# Side-chain edits in a minibinder against an RsaL-like helix-turn-helix protein

The target was an RsaL-like helix-turn-helix (HTH) domain-containing protein from Rhodocyclales, possibly represented here by a single domain.

Target sequence: MARTSRQSHLSPAGLKAMRQQLGRNQRDFWSMFGVSQPLGSRFEKDITPSVPVAMLVWLRTHHKLSDHDLADALEALGIHPSAVNADRLAA

Starting binder, 89 residues: MITESEARTPEEYVRYKLHDMYGNEFAPATDAELQEMIEAAEARDLDAAYDAAARYHRRVGNHGVTAQELLDYAEDLIEIVEEWEALQQ

In silico complex, binder last:
């Protein structure tokens, strides 16, 4: 295994496993963090999310905040989860 | 639903990966529609993959699908087929 273990639960494989344990597909899961499905797929494969994104995912998967909390935040910011993927597609 | 390690064909693998990516979005795809997508991806023909995804979404009534969503689906299909082929080596 890696000589450094800093990425254990935030490694690509760890992120995939946590999402799958919640029973969520990539589009539904990642959109709650303002992340498009293609970018989320890359986080589960070969790139590292930014620290703020990683912190939000950690908090959600450790039940420190809920889907309702994330939805409220997105609504307050004027960001629709469906638009996260549509906006990237419009750009 | 089969797991990634149980896939025996590119069709099974593509269905598994699309489900993991998008849930049931592509579940209604017929075998013929899936084959069109796979053949385009095998050829690395981005335009053909885009058109195959567009025909599928039009048939199932998703008239709100955007050009960028279709492009992403086409890129995903090519990537999935590349992954499948790498696993066969």
């Amino acid at each position: 295994m890696a000589r450094t273990s800093r990425q254990s639960h935030l490694s690509p494989a760890g992120l995939k496993a946590m999402r799958q344990q919640l029973g969520r597909n990539q589009r539904d899961f990642w959109s709650m963090f303002g992340v498009s499905q293609p970018l989320g797929s890359r986080f589960e494969k070969d790139i590292t999310p930014s620290v703020p994104v990683a912190m939000l995912v950690w908090l959600r998967t450790h039940h420190k905040l809920s889907d309702h909390d994330l939805a409220d935040a997105l609504e307050a910011l004027g960001i629709h989860p469906s638009a996260v993927n549509a906006d990237r597609l419009a750009a | 639903m089969i797991t990634e390690s149980e896939a025996r064909t590119p069709e099974e693998y593509v269905r598994y990966k699309l489900h993991d990516m998008y849930g049931n979005e592509f579940a209604p795809a017929t075998d013929a529609e899936l084959q069109e997508m796979i053949e385009a991806a095998e050829a690395r023909d981005l335009d053909a993959a885009y058109d195959a995804a567009a025909r599928y979404h039009r048939r199932v009534g998703n008239h709100g699908v955007t050009a960028q969503e279709l492009l992403d689906y086409a890129e995903d299909l090519i990537e999935i087929v590349e992954e499948w082929e790498a696993l066969q080596q």

The site on the target was mostly helical, taking in Lys16, Arg19, Gln20, Gln26, Arg27, Gln37, Pro38, Ser41, Glu44, Lys45, Asn85 and Ala86, with Asn25 and Arg88 in loops. Rich in basic and amide side chains, it faced the binder's first helix, the loop after it, and the fourth helix.

All structures and binding outcomes here were computed, and none was measured. Each trial edited the parent sequence, meaning the best design up to that point, and was compared with it.

## Trial 1. Met37 to Ile

Changing Met37 to Ile in the binder's second helix was predicted to weaken binding. The methionine had no steady contact with the target, yet the variant could not be placed on the site with confidence. A β-branched side chain may have suited the helix less well, but the contacts offered no explanation. Met37 was kept.

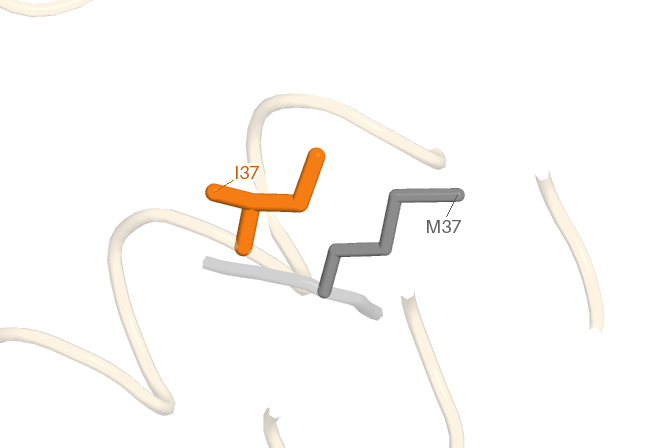
Binder Met37 to Ile, with no target residue near enough to draw; close-ups show the old side chain in gray, the new one in orange and target residues in blue. Here and below, any dashes link polar atoms that lie close in one sampled model; the description keeps to bonds found in a majority of the models.

## Trial 2. Glu25 to Arg

The edit of Glu25 to Arg, in the loop after the binder's first helix, was expected to reduce affinity. Glu25 had formed a salt bridge with target Arg27, and the variant had no reliable bound arrangement. Reversing the charge presumably traded an attraction for a repulsion, and the edit was dropped.

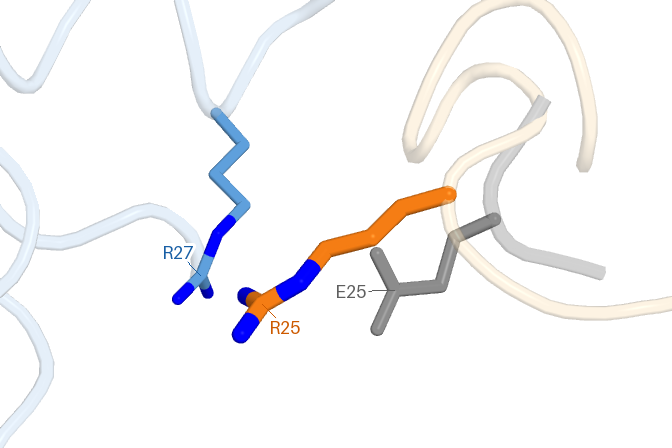
Binder Glu25 to Arg, shown with target Arg27.

## Trial 3. Tyr16 to His

In the binder's first helix, Tyr16 to His was predicted to weaken binding. The tyrosine had only grazed target Gln20, and with histidine the model of the complex became uncertain. So faint a contact hardly explained the loss, although the larger ring may have supported the binder's own packing. Tyrosine stayed.

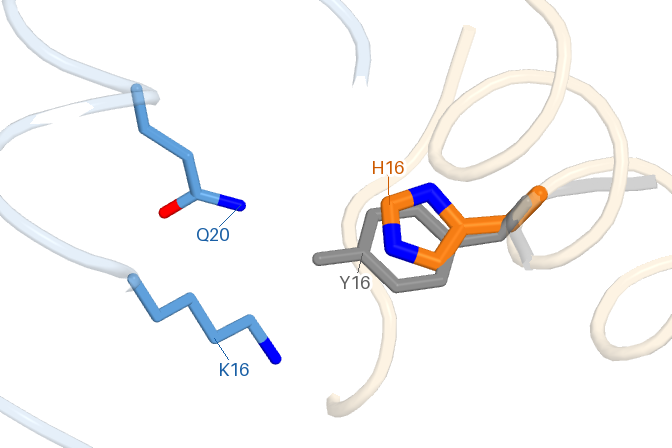
Binder Tyr16 to His, with the variant laid onto the earlier design's pose beside target Lys16 and Gln20.

## Trial 4. Gly23 to Ser

Gly23 to Ser, just beyond the binder's first helix, was expected to reduce affinity. This loop glycine had brushed target Asn25, whereas the serine variant found no well-defined position on the target. Glycine permits backbone angles that are costly for other residues, and the turn may have needed that freedom. The parent sequence was unchanged.

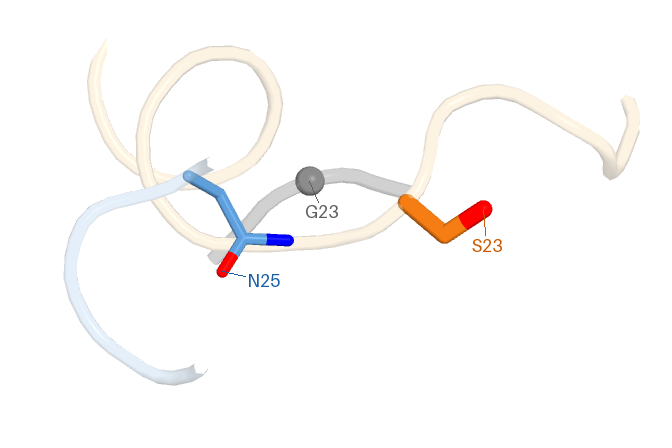
Binder Gly23 to Ser, shown with target Asn25.

## Trial 5. Tyr22 to Leu

Replacing Tyr22 with Leu at the end of the binder's first helix was predicted to weaken binding. Tyr22 had rested against target Arg27 and Gln37 and hydrogen-bonded to the latter; the variant gave no trustworthy complex. Leucine has neither a flat ring to lay against these long side chains nor a hydroxyl, and either absence could have mattered. Tyr22 was retained.

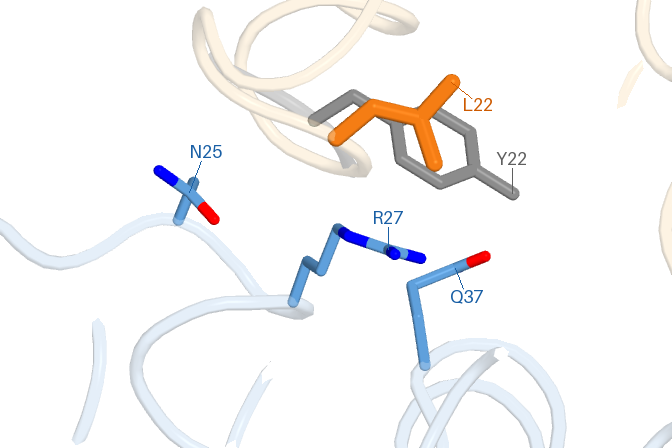
Binder Tyr22 to Leu, shown with target Asn25, Arg27 and Gln37.

## Trial 6. Asp45 to Gly

Asp45 to Gly, in a binder loop, was expected to enhance affinity. Neither residue made steady contact with the target, so the interface did not account for the gain. Glycine may have eased the loop's conformation. The variant became the parent sequence.

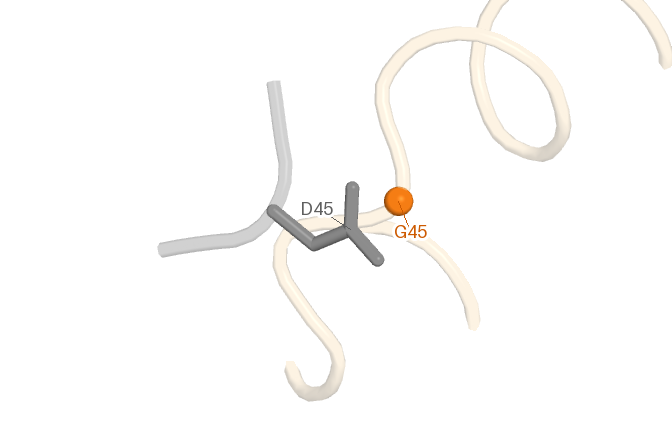
Binder Asp45 to Gly, with no target residue close enough to draw.

## Trial 7. His63 to Pro

The edit of His63 to Pro, in a loop ahead of the binder's fourth helix, was predicted to weaken binding sharply. His63 had no lasting contact with the target, but the variant's placement became unreliable. Proline restricts the backbone and removes its amide hydrogen, so a distorted loop was a possible indirect cause. The edit was discarded.

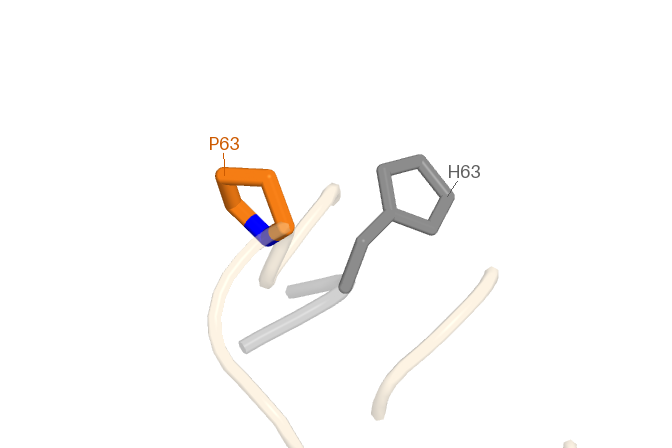
Binder His63 to Pro, with no target residue within drawing range.

## Trial 8. Asp20 to Glu

Lengthening Asp20 to Glu in the binder's first helix was expected to reduce affinity greatly. Asp20 had made a salt bridge with target Arg19, a hydrogen bond to target Gln20 and a backbone-to-backbone hydrogen bond with target Gln26. With glutamate, no convincing complex emerged. Since the charge was preserved, the extra methylene probably put the carboxylate out of register with its partners. Asp20 remained.

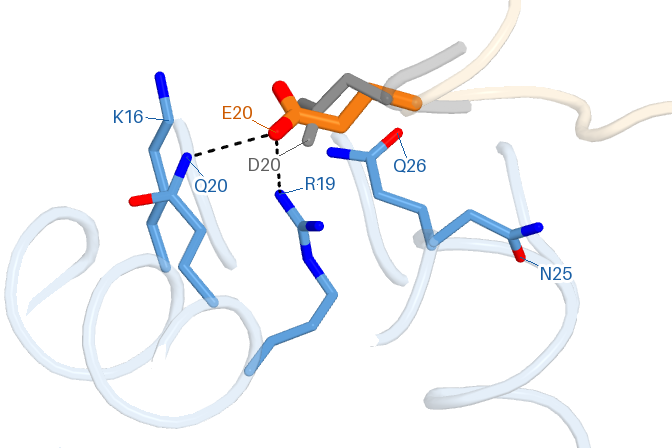
Binder Asp20 to Glu, shown with target Lys16, Arg19, Gln20, Asn25 and Gln26.

## Trial 9. Glu83 to Asp

Shortening Glu83 to Asp in the binder's fourth helix was predicted to strengthen binding. Both acids formed a salt bridge with target Lys45, so no new interaction explained the difference. The shorter side chain may have held the same ion pair with less flexibility to give up. Asp83 joined Gly45 in the parent sequence.

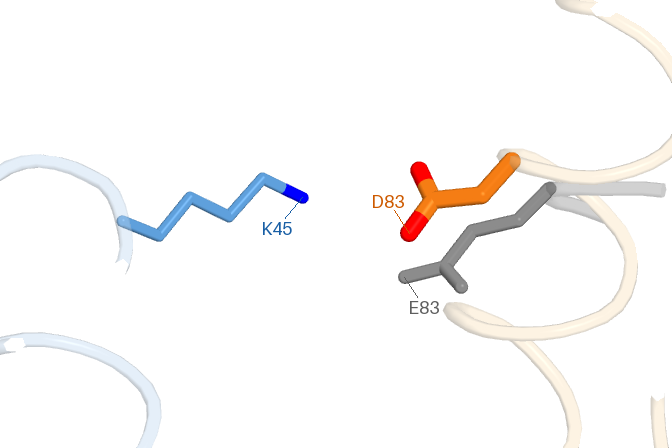
Binder Glu83 to Asp, shown with target Lys45.

## Trial 10. Leu77 to Phe

Leu77 to Phe, also in the binder's fourth helix, was expected to reduce affinity substantially. The leucine had not engaged the target in any steady way, and the variant could not be positioned reliably. The contacts left the result unexplained, though a bulky ring might have disturbed packing between the binder's helices. Leu77 was kept.

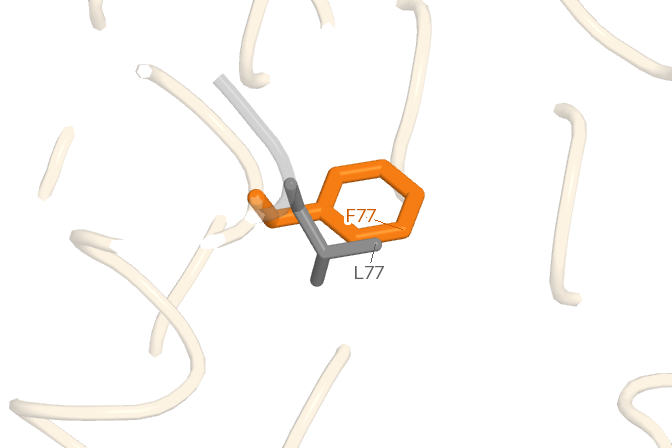
Binder Leu77 to Phe, with no target residue near enough to appear.

## Trial 11. Lys17 to Glu

In the binder's first helix, Lys17 to Glu was predicted to weaken binding markedly. Lys17 had lain close to the like charge of target Lys16, so an acid might have seemed the natural partner. Instead, the bound arrangement became uncertain, which that charge pair could not explain. The lysine may have helped to balance the binder's many acidic residues, and it was left in place.

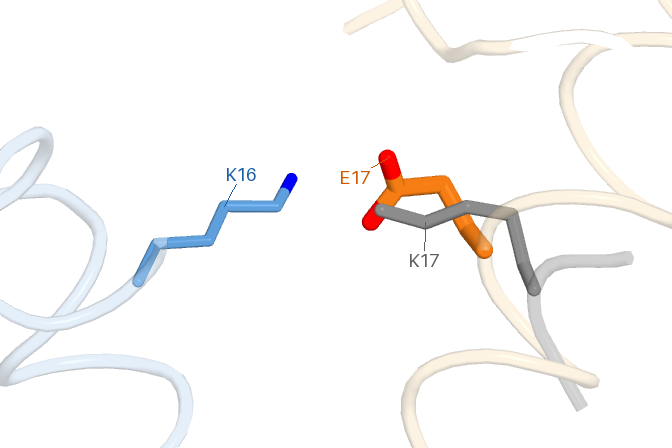
Binder Lys17 to Glu, shown with target Lys16.

## Trial 12. Gln68 to Tyr

Exchanging Gln68 for Tyr early in the binder's fourth helix was expected to reduce affinity by a wide margin. Gln68 had nestled against target Ala86 and Arg88 and hydrogen-bonded to Arg88. The variant yielded no dependable model of the complex, perhaps because a rigid ring could not fit where the slender amide had. The edit was not carried forward.

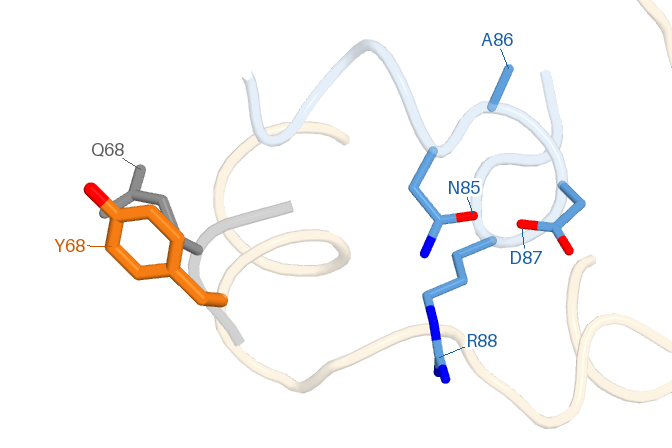
Binder Gln68 to Tyr, shown with target Asn85, Ala86, Asp87 and Arg88.

## Trial 13. Tyr22 to Glu

Tyr22 to Glu, in the binder's first helix, was predicted to weaken binding severely. In this parent sequence, Tyr22 lay against target Arg27 and Gln37, with a backbone hydrogen bond to the former and a hydrogen bond to the latter. Despite offering the arginine an opposite charge, the variant had no secure placement. Together with the leucine result, this suggested a need for tyrosine's combination of ring and polar tip. Tyr22 stayed.

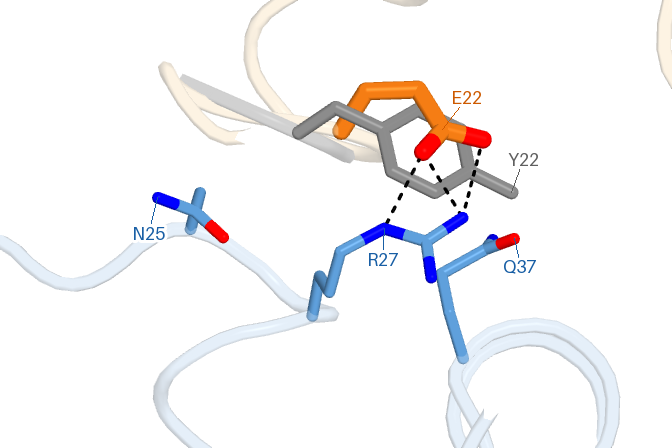
Binder Tyr22 to Glu, shown with target Asn25, Arg27 and Gln37.

## Trial 14. Glu25 to Gln

The binder loop edit Glu25 to Gln was expected to reduce affinity considerably. Glutamine has nearly the shape of glutamate but cannot form its salt bridge with target Arg27, and the complex was no longer modelled with confidence. As both arginine and glutamine had fared worse here, the negative charge itself appeared to matter. Glu25 was retained.

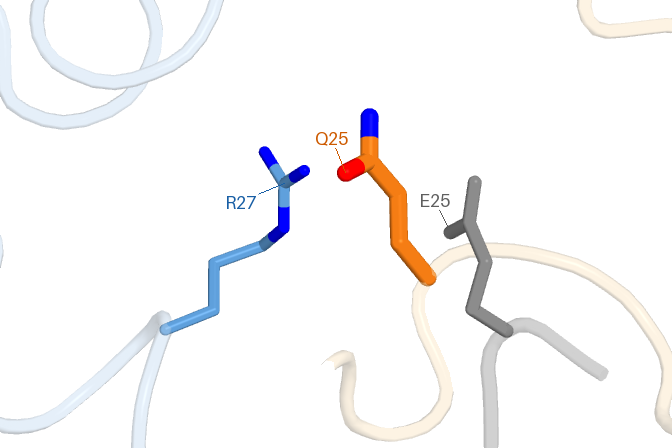
Binder Glu25 to Gln, shown with target Arg27.

## Trial 15. Asp76 to Gln

Changing Asp76 to Gln in the binder's fourth helix was predicted to strengthen binding greatly. The aspartate had scarcely reached target Gln37, whereas the glutamine packed against it and formed a hydrogen bond. The longer side chain probably closed the gap, bringing an amide able to both donate and accept hydrogen bonds. Gln76 entered the parent sequence.

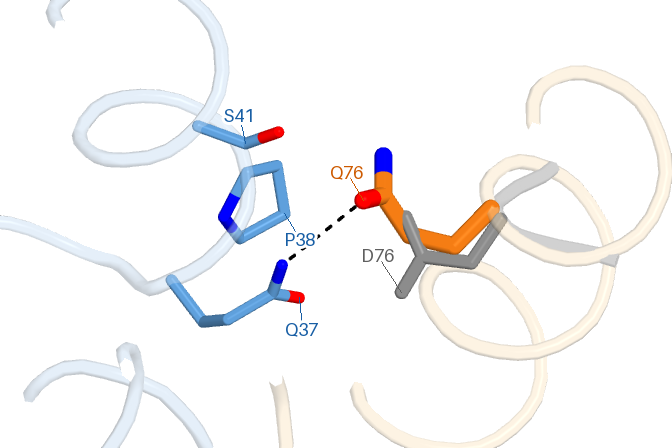
Binder Asp76 to Gln, shown with target Gln37, Pro38 and Ser41.

## Trial 16. Asp20 to Ser

Asp20 to Ser, in the binder's first helix, was expected to reduce affinity steeply. Serine kept the backbone hydrogen bond with target Gln26 and removed a like-charge approach to target Glu44, but lost the salt bridge with target Arg19 and the hydrogen bond to target Gln20.

Neighboring contacts shifted too. Hydrogen bonds disappeared between binder Met21 and target Gln26, binder Tyr22 and target Gln37, and binder Tyr73 and target Arg27. Binder Tyr22 and Gly23 gained backbone hydrogen bonds to target Asn25, while binder Glu25 came near the like charge of target Asp28. Taken with the glutamate result, this suggested that aspartate's charge and length together anchored the region. Asp20 was kept.

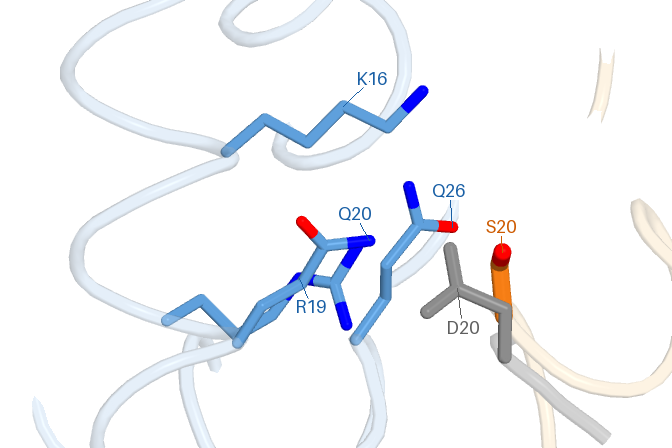
Binder Asp20 to Ser, shown with target Lys16, Arg19, Gln20 and Gln26.

## Trial 17. Gln76 to Leu

In the binder's fourth helix, Gln76 to Leu was predicted to weaken binding substantially. The hydrogen bond and packing with target Gln37 gave way to glancing contacts with target Gln37 and Ser41. Binder Met21 gained packing against target Gln26, but binder Thr66 and Gln68 lost theirs against target Ala86. With aspartate and leucine both inferior, the position seemed to need reach and a polar tip together. Gln76 remained.

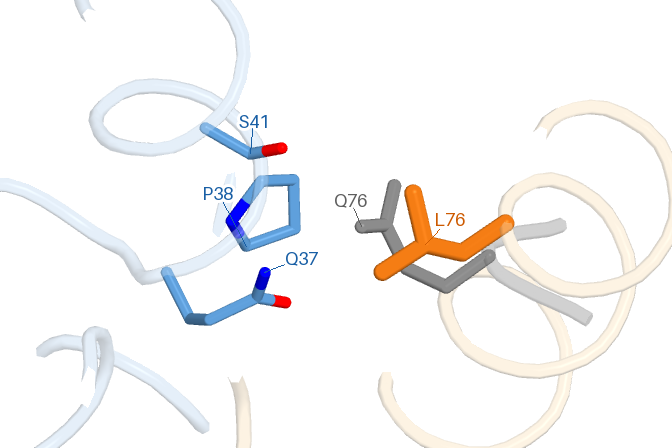
Binder Gln76 to Leu, shown with target Gln37, Pro38 and Ser41.

## The resulting design

The best design came from trial 15 and carried Asp45 to Gly, Glu83 to Asp and Asp76 to Gln. Its interface was modelled with confidence, and it was predicted to bind far more strongly than the starting binder.

Final sequence: MITESEARTPEEYVRYKLHDMYGNEFAPATDAELQEMIEAAEARGLDAAYDAAARYHRRVGNHGVTAQELLDYAEQLIEIVEDWEALQQ

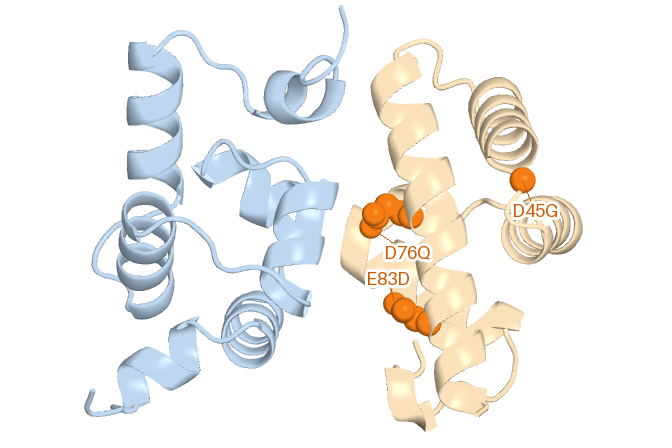
The whole final complex, with the target in pale blue, the binder in pale orange and side chains that differ from the start as orange spheres.

## What the target wants from a binder

The predictions favored acids of suitable length opposite the target's basic residues: binder Asp20 at Arg19, binder Glu25 at Arg27, and binder Asp83 at Lys45. Binder Glu4, Asp72 and Glu79 also formed salt bridges, with target Lys16, Arg88 and Lys45 respectively, but were never varied.

Around target Gln37, the models preferred side chains that could both pack and hydrogen-bond, namely binder Tyr22 and Gln76. Binder Met21 paired its backbone with target Gln26 and Arg27, and binder Tyr73 hydrogen-bonded to that arginine. Binder Thr66, Gln68 and Glu69 lay against target Ala86, with glutamine favored over tyrosine at position 68.

On the binder, the predictions argued against shortening or lengthening Asp20, removing the negative charge at 25, giving up the ring at 22, and placing a short acid or a hydrophobe at 76. They also favored keeping Tyr16, Lys17, Gly23, Met37, His63 and Leu77 over the replacements tried, and glycine over aspartate at 45, even though the contacts at these positions gave little guidance.